How can a small helical protein grip a surface made mostly of loops, where tryptophans, prolines and cysteines lie among side chains of both charges? Such a site presents nonpolar surface to cover, right beside polar groups that are costly to take out of water. Here it belongs to a bacterial phospholipid-binding protein of the PBP family.

Target sequence: MESMRTGRWPVGLTAALSLCCGIASAQESKEGGTAMSLRLSSPAFADQRLIPKRYTCDGQEFSPPLAWSGRPQGTQSFALIVDDPDAPDPKAPKTTWVHWVLYNLPNTVSGLPEGMASPPPGARQGLNDWKRADYGGPCPPVGQHRYFHKLYALDTVLPDLRTPTKAQLEQAMRGHILAEARLIGLYQRSP

Starting minibinder, 63 residues: MSKLTEKKIETARLMYESVMERFGQNKEVQKKFDYYMEKFEKTGDHNYYFLARYLLYEYISEQ

In silico complex, binder last:
Amino acid sequence: MESMRTGRWPVGLTAALSLCCGIASAQESKEGGTAMSLRLSSPAFADQRLIPKRYTCDGQEFSPPLAWSGRPQGTQSFALIVDDPDAPDPKAPKTTWVHWVLYNLPNTVSGLPEGMASPPPGARQGLNDWKRADYGGPCPPVGQHRYFHKLYALDTVLPDLRTPTKAQLEQAMRGHILAEARLIGLYQRSP
Amino acid sequence: MSKLTEKKIETARLMYESVMERFGQNKEVQKKFDYYMEKFEKTGDHNYYFLARYLLYEYISEQ
């Protein structure tokens, strides 16, 4: 279980990472895919596992709790984008549906609470595909969808973009991404 | 009406507006969406909420 290693290791063992992680692998992680030092997890679900109904249209639709660690040196802020590339049908996808957009999460923050009422000081929300500046939960009409929680460690604090779309945030992040981490939650509605 | 029901009404209507803006206006979809939402608002039956949302996803699939 990928997230168990990120979220469940004793804090002291993380400090000894230079021997276990292999010195060479961490220095090139602009692309994200294997950013071995930056990790994103949830205490509510593991990577590649089902998202509890509590965080979906079949429950209260609270935002999920998230935790991260292993930020690169030089990180000044984080951004989070949650989206579903499998909409409306994973067998015939037509669009990526954006569920949550946050940016300028302070470099002192290493997680978000369940049911976030307001973002941490300095952080702002952007527009999801309902045109709201909040979290929208999984509600796939057919099949099992993948919900990508993508965390970006940035070398800067972005200017006030107000309530940017995903595309506007991605444009502003260009050239500033030190690392990317992903947490994939799965959800399928019962027929 | 419960807070969850009110939230679902708002979510569906905002989704409708976003889908129509992004994928184009369609009078047939509008009529069906309005029917499902009227039933949802009158009865509180969440099956109509999901039918309204499924209608919008079906419309996306056809584009």

All structures and binding effects below come from computation, not experiment. Each mutant carries one or more swaps in the binder and is compared with the parent sequence, the best design up to that point.

## Mutant 1

In what direction, if any, does Lys8Arg/Ser61Ala move binding?

Prediction: Upward, and both swaps enter the parent sequence. In helix 1, arginine keeps lysine's hydrogen bond to the backbone of target Cys57. In helix 3, alanine only grazes target Pro88 and Lys94, as serine does. These unchanged contacts leave the gain unexplained.

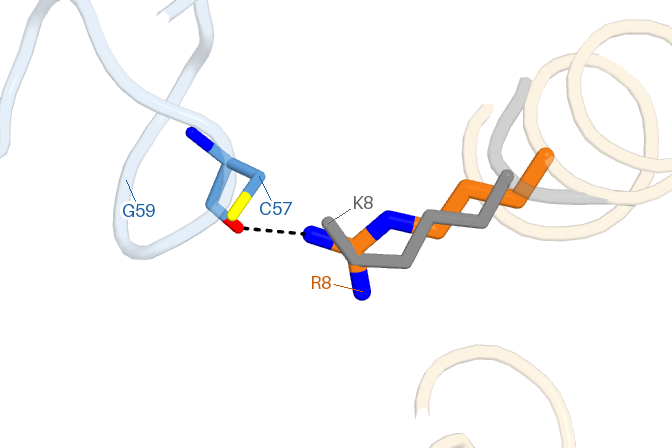
Lys8Arg near target Cys57 and Gly59, with the old side chain gray, the new one orange and target residues blue. Here and below, any dashes link polar atoms that lie close in one sampled model; the text goes by what most predictions agree on, which may be fewer bonds.

## Mutant 2

What does Tyr57Asp do to binding?

Prediction: It impairs binding. The helix 3 tyrosine rests against target Pro88 and Pro141 and hydrogen-bonds to the Cys139 backbone. With aspartate, the binder sits differently, and this residue meets target Trp97 and Trp130, hydrogen-bonding to the latter. A small carboxylate probably cannot replace a ring against prolines.

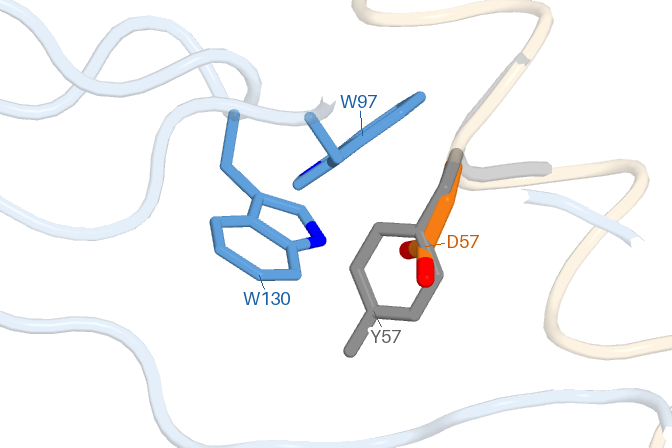
Tyr57Asp with target Trp97 and Trp130, the old binder overlaid on the new pose.

## Mutant 3

Should Arg53Phe be avoided?

Prediction: Yes, binding drops sharply. Phenylalanine keeps this helix 3 position against target Cys139 and adds Trp130. Meanwhile, target Arg132 trades a hydrogen bond with binder Thr11 for a salt bridge with binder Glu10. The contacts do not readily explain so large a loss.

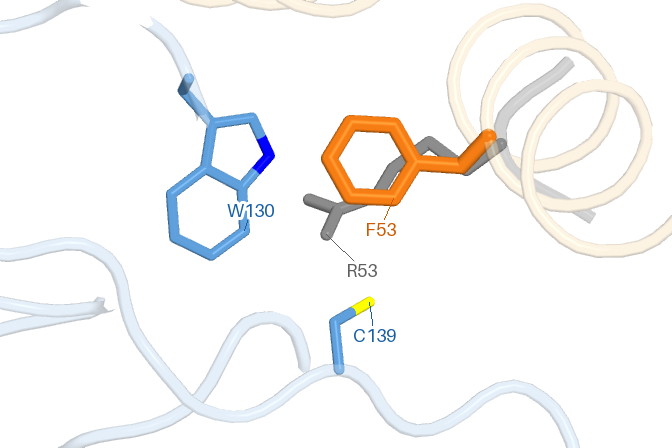
Arg53Phe beside target Trp130 and Cys139.

## Mutant 4

Which way, if any, does Thr11Asp shift binding?

Prediction: Steeply downward. Threonine's hydrogen bond from helix 1 to target Arg132 becomes a salt bridge, but the new carboxylate also lies near target Glu61. Repulsion and the cost of shedding water may outweigh both that bridge and another gained between binder Lys7 and target Glu61.

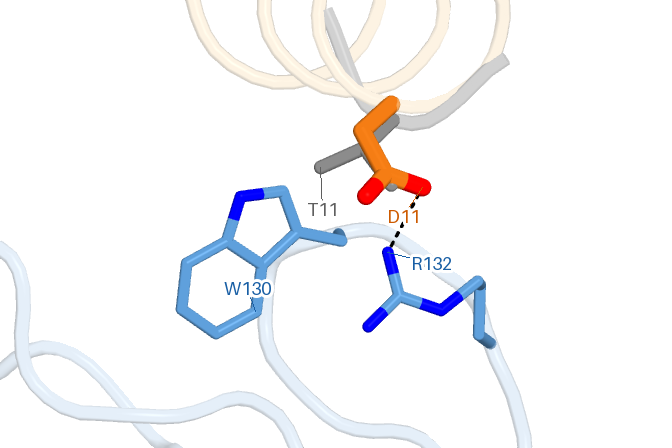
Thr11Asp beside target Trp130 and Arg132.

## Mutant 5

How does Arg22Val/Tyr54His/Ala61Asp affect binding?

Prediction: It severely impairs binding. Valine in helix 1 forfeits arginine's salt bridge to target Asp129 and hydrogen bonds to Thr95 and the Thr96 backbone. Binder His54 nearly loses target Pro141, while binder Asp61 gains contact with target Pro88 and a backbone hydrogen bond to Lys94. The lost arginine network is a likely cause, though it is not tested alone.

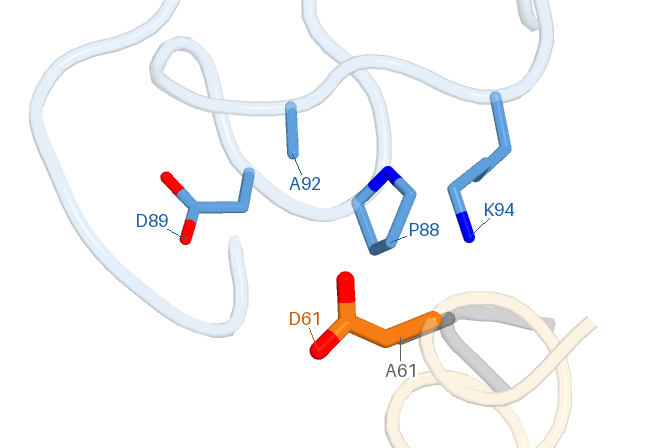
Ala61Asp with target Pro88, Asp89, Ala92 and Lys94.

## Mutant 6

Is Ser18Thr a swap to avoid?

Prediction: No, it boosts binding and joins the parent sequence. Threonine preserves serine's hydrogen bond from helix 1 to the backbone of target Asp129, and now also nestles against Trp97 and Asp129. Its extra methyl group appears to fill space without sacrificing the polar contact.

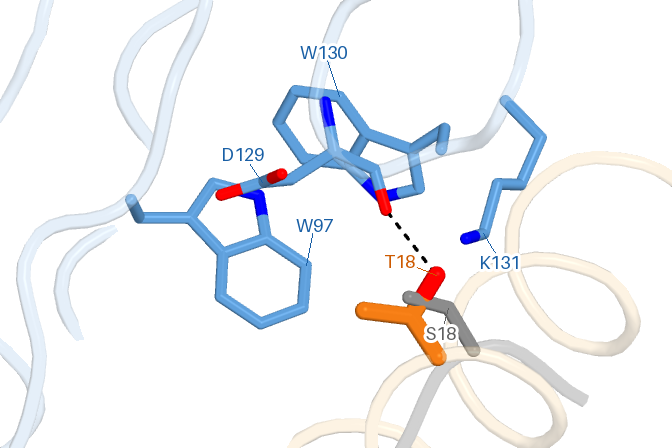
Ser18Thr among target Trp97, Asp129, Trp130 and Lys131.

## Mutant 7

In what direction, if any, does Met15Phe/Glu21Ile take binding?

Prediction: Far downward. In helix 1, phenylalanine still meets target Trp97 and Trp130, but isoleucine gives up the salt bridge to target Lys131. Binder Val19 leaves target Trp97, and binder Arg22 loses its bond to the target Thr96 backbone. The rigid ring, the missing charge or both may be responsible.

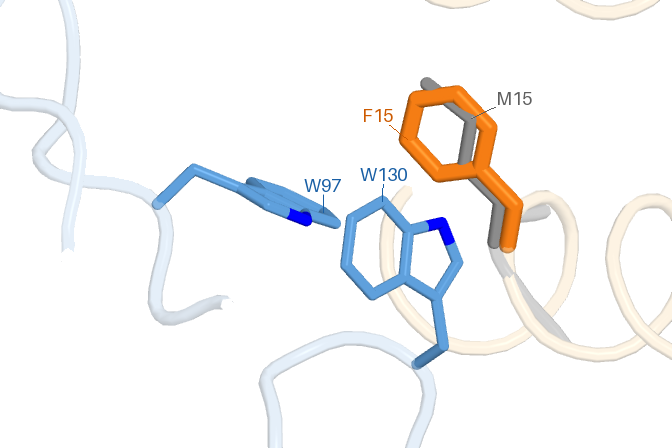
Met15Phe beside target Trp97 and Trp130.

## Mutant 8

What does Glu10Lys/Tyr57Ser do to binding?

Prediction: It greatly weakens binding. Position 10 in helix 1 loses its faint contact with target Arg132. The binder changes pose, and position 57 exchanges target Pro88 and Pro141 for Trp97 and Trp130, with a hydrogen bond to the latter. The resemblance to Tyr57Asp suggests that losing the ring matters.

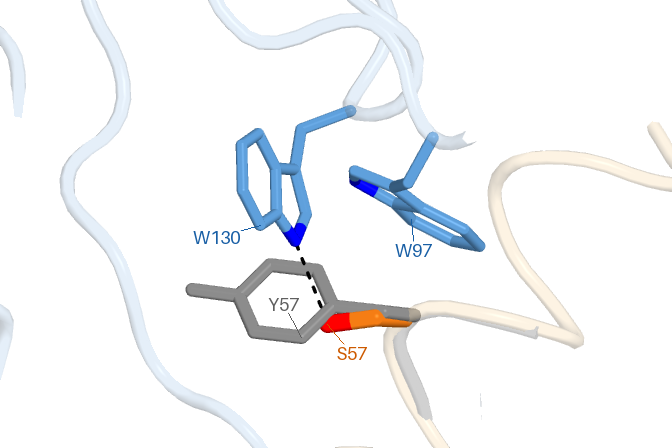
Tyr57Ser with target Trp97 and Trp130, the old binder overlaid on the new pose.

## Mutant 9

Should Glu10Tyr/Met15Ser/Phe50Gln be avoided?

Prediction: Yes, binding falls heavily. Serine hydrogen-bonds to target Trp130 but gives up methionine's packing against both tryptophans. In helix 3, phenylalanine covers target Cys57, Cys139 and Arg189, whereas glutamine merely brushes Arg189. Tyrosine finds no lasting partner. Lost nonpolar contact on both helices plausibly explains the drop.

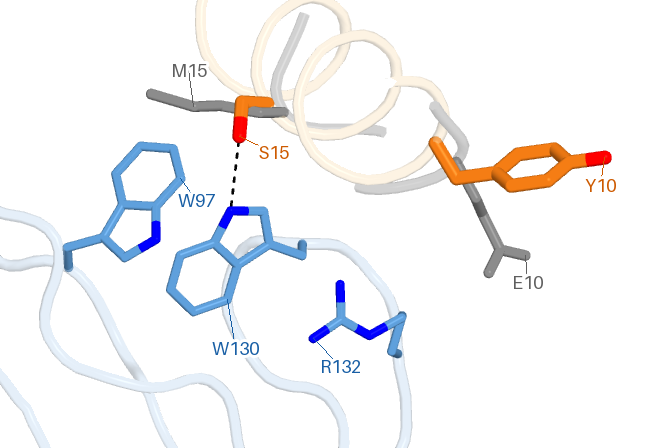
Met15Ser and Glu10Tyr with target Trp97, Trp130 and Arg132.

## Mutant 10

Which way, if any, does Leu4Met/Leu14Gly/Tyr57His move binding?

Prediction: Upward, and all three swaps enter the parent sequence. Histidine keeps a ring against target Pro88 and Pro141, and position 4 still has no stable contact. Glycine surrenders leucine's packing against target Trp130 and Arg132, yet binder Lys7 gains a salt bridge to target Asp134, and binder Glu10 and Glu17 settle against target Arg132 and Lys131. Less bulk may let helix 1 sit closer, but no single swap can be credited.

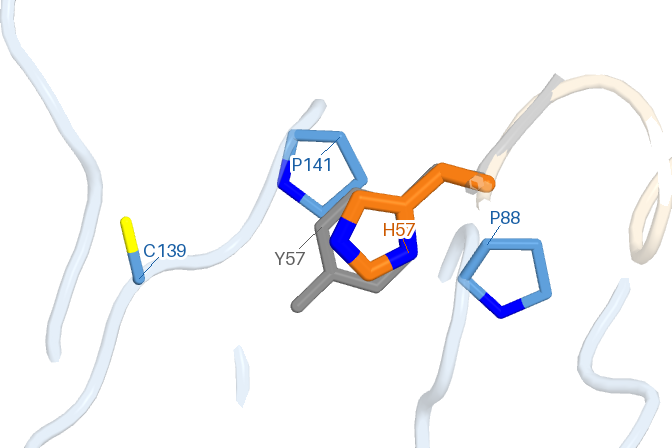
Tyr57His beside target Pro88, Cys139 and Pro141.

## Mutant 11

How does Phe50Asp/Ala61Pro affect binding?

Prediction: It impairs binding. Aspartate abandons target Cys57, Cys139 and Arg189, and binder Arg8 loses its hydrogen bond to the target Cys57 backbone. Proline, like alanine, hardly reaches the target. The uncovered patch may explain the loss, although proline could also distort the end of helix 3.

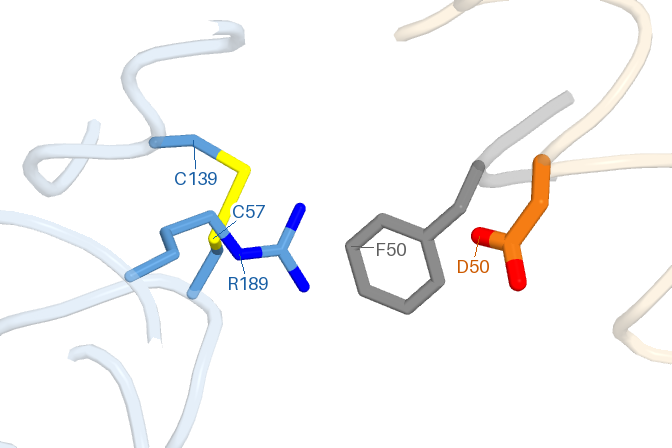
Phe50Asp with target Cys57, Cys139 and Arg189.

## Mutant 12

Is His57Ile/Ile60Leu/Gln63Glu a combination to avoid?

Prediction: Yes, binding drops. Binder Ile57 holds target Pro141 but misses Pro88. Binder Leu60 still lies against target Pro88 and Lys94, and the terminal residue still only skims Lys94. Binder Phe50 also slips off both target cysteines. A branched chain may span the two prolines less well than a ring.

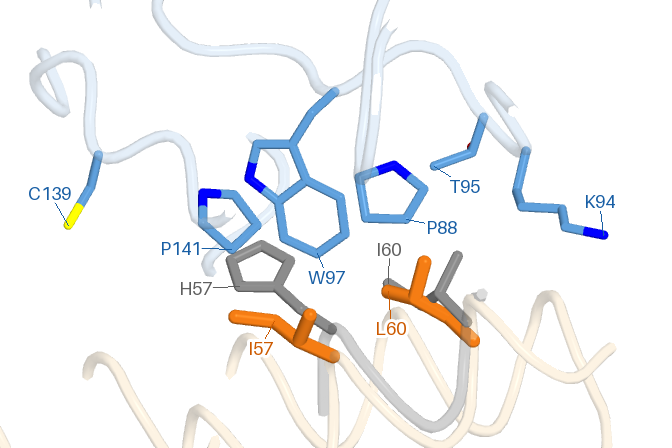
Ile60Leu and His57Ile amid target residues including Pro88, Lys94 and Pro141.

## Mutant 13

In what direction, if any, does Thr18Gln/Phe50Ile shift binding?

Prediction: Downward. Glutamine retains target Trp97 and Asp129 and adds Lys131, though its hydrogen bond to Asp129 no longer goes to the backbone. Isoleucine loses all of phenylalanine's contacts. Being nonpolar may not suffice at position 50, but either swap could contribute.

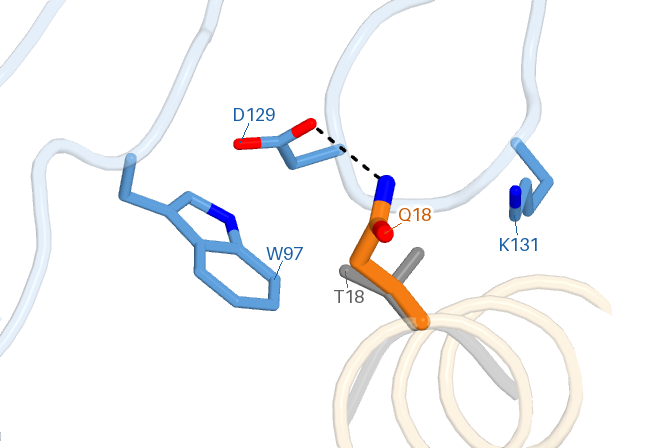
Thr18Gln with target Trp97, Asp129 and Lys131.

## Mutant 14

What does Glu10Leu do to binding?

Prediction: It leaves binding about unchanged, and the parent sequence stays. Glutamate leans on target Arg132, whereas leucine just grazes target Trp130. The glutamate contact therefore seems to contribute little.

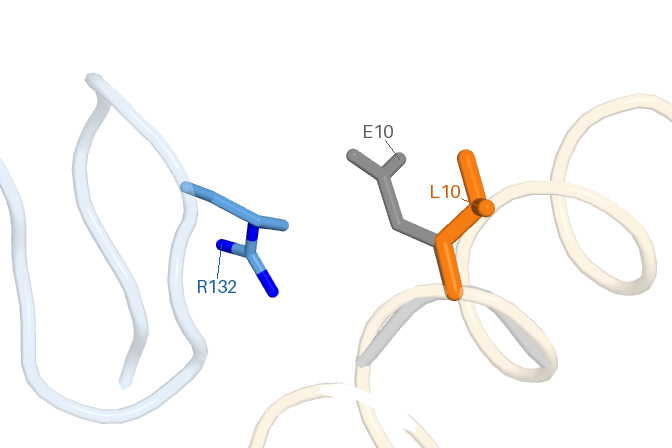
Glu10Leu near target Arg132.

## Mutant 15

Should Glu10Lys/Ala61Ser/Gln63Tyr be avoided?

Prediction: Not necessarily; it is roughly neutral, though not carried forward. Lysine lets go of target Arg132, serine stays at the fringe like alanine, and tyrosine gains a backbone hydrogen bond to target Lys94. Tolerance of lysine here points further toward Tyr57Ser as the problem in mutant 8.

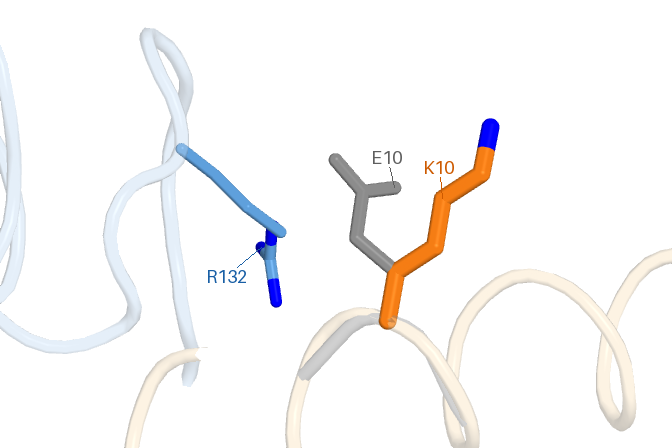
Glu10Lys near target Arg132.

## What the target wants

The best design is mutant 10, which carries Leu4Met/Lys8Arg/Leu14Gly/Ser18Thr/Tyr57His/Ser61Ala and is predicted to bind far better than the start.

Final sequence: MSKMTEKRIETARGMYETVMERFGQNKEVQKKFDYYMEKFEKTGDHNYYFLARYLLHEYIAEQ

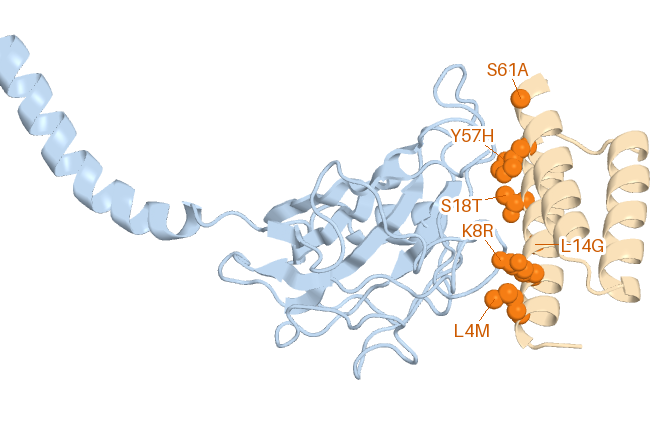
The final complex, with the target pale blue, the binder pale orange and side chains that differ from the start as orange spheres.

On helix 1, the predictions favor nonpolar contact with target Trp97 and Trp130, bordered by matched polar groups. Flexible binder Met15 touches both rings, while uncharged Thr11 and Thr18 each combine packing with a hydrogen bond. Binder Lys7, Glu21 and Arg22 pair with target Asp134, Lys131 and Asp129, respectively, and binder Arg8 reaches the target Cys57 backbone.

On helix 3, they favor phenylalanine at 50 over the target's cysteines, arginine at 53, and a ring, histidine or tyrosine, at 57 against the target's prolines. Binder position 10 tolerates varied side chains, and position 14 can do without bulk.

The predictions argue against aspartate at 11, phenylalanine at 53 and small polar residues at 57. On the less direct evidence of combined swaps, they also discourage replacing binder Met15 or Phe50, or removing the charges at positions 21 and 22.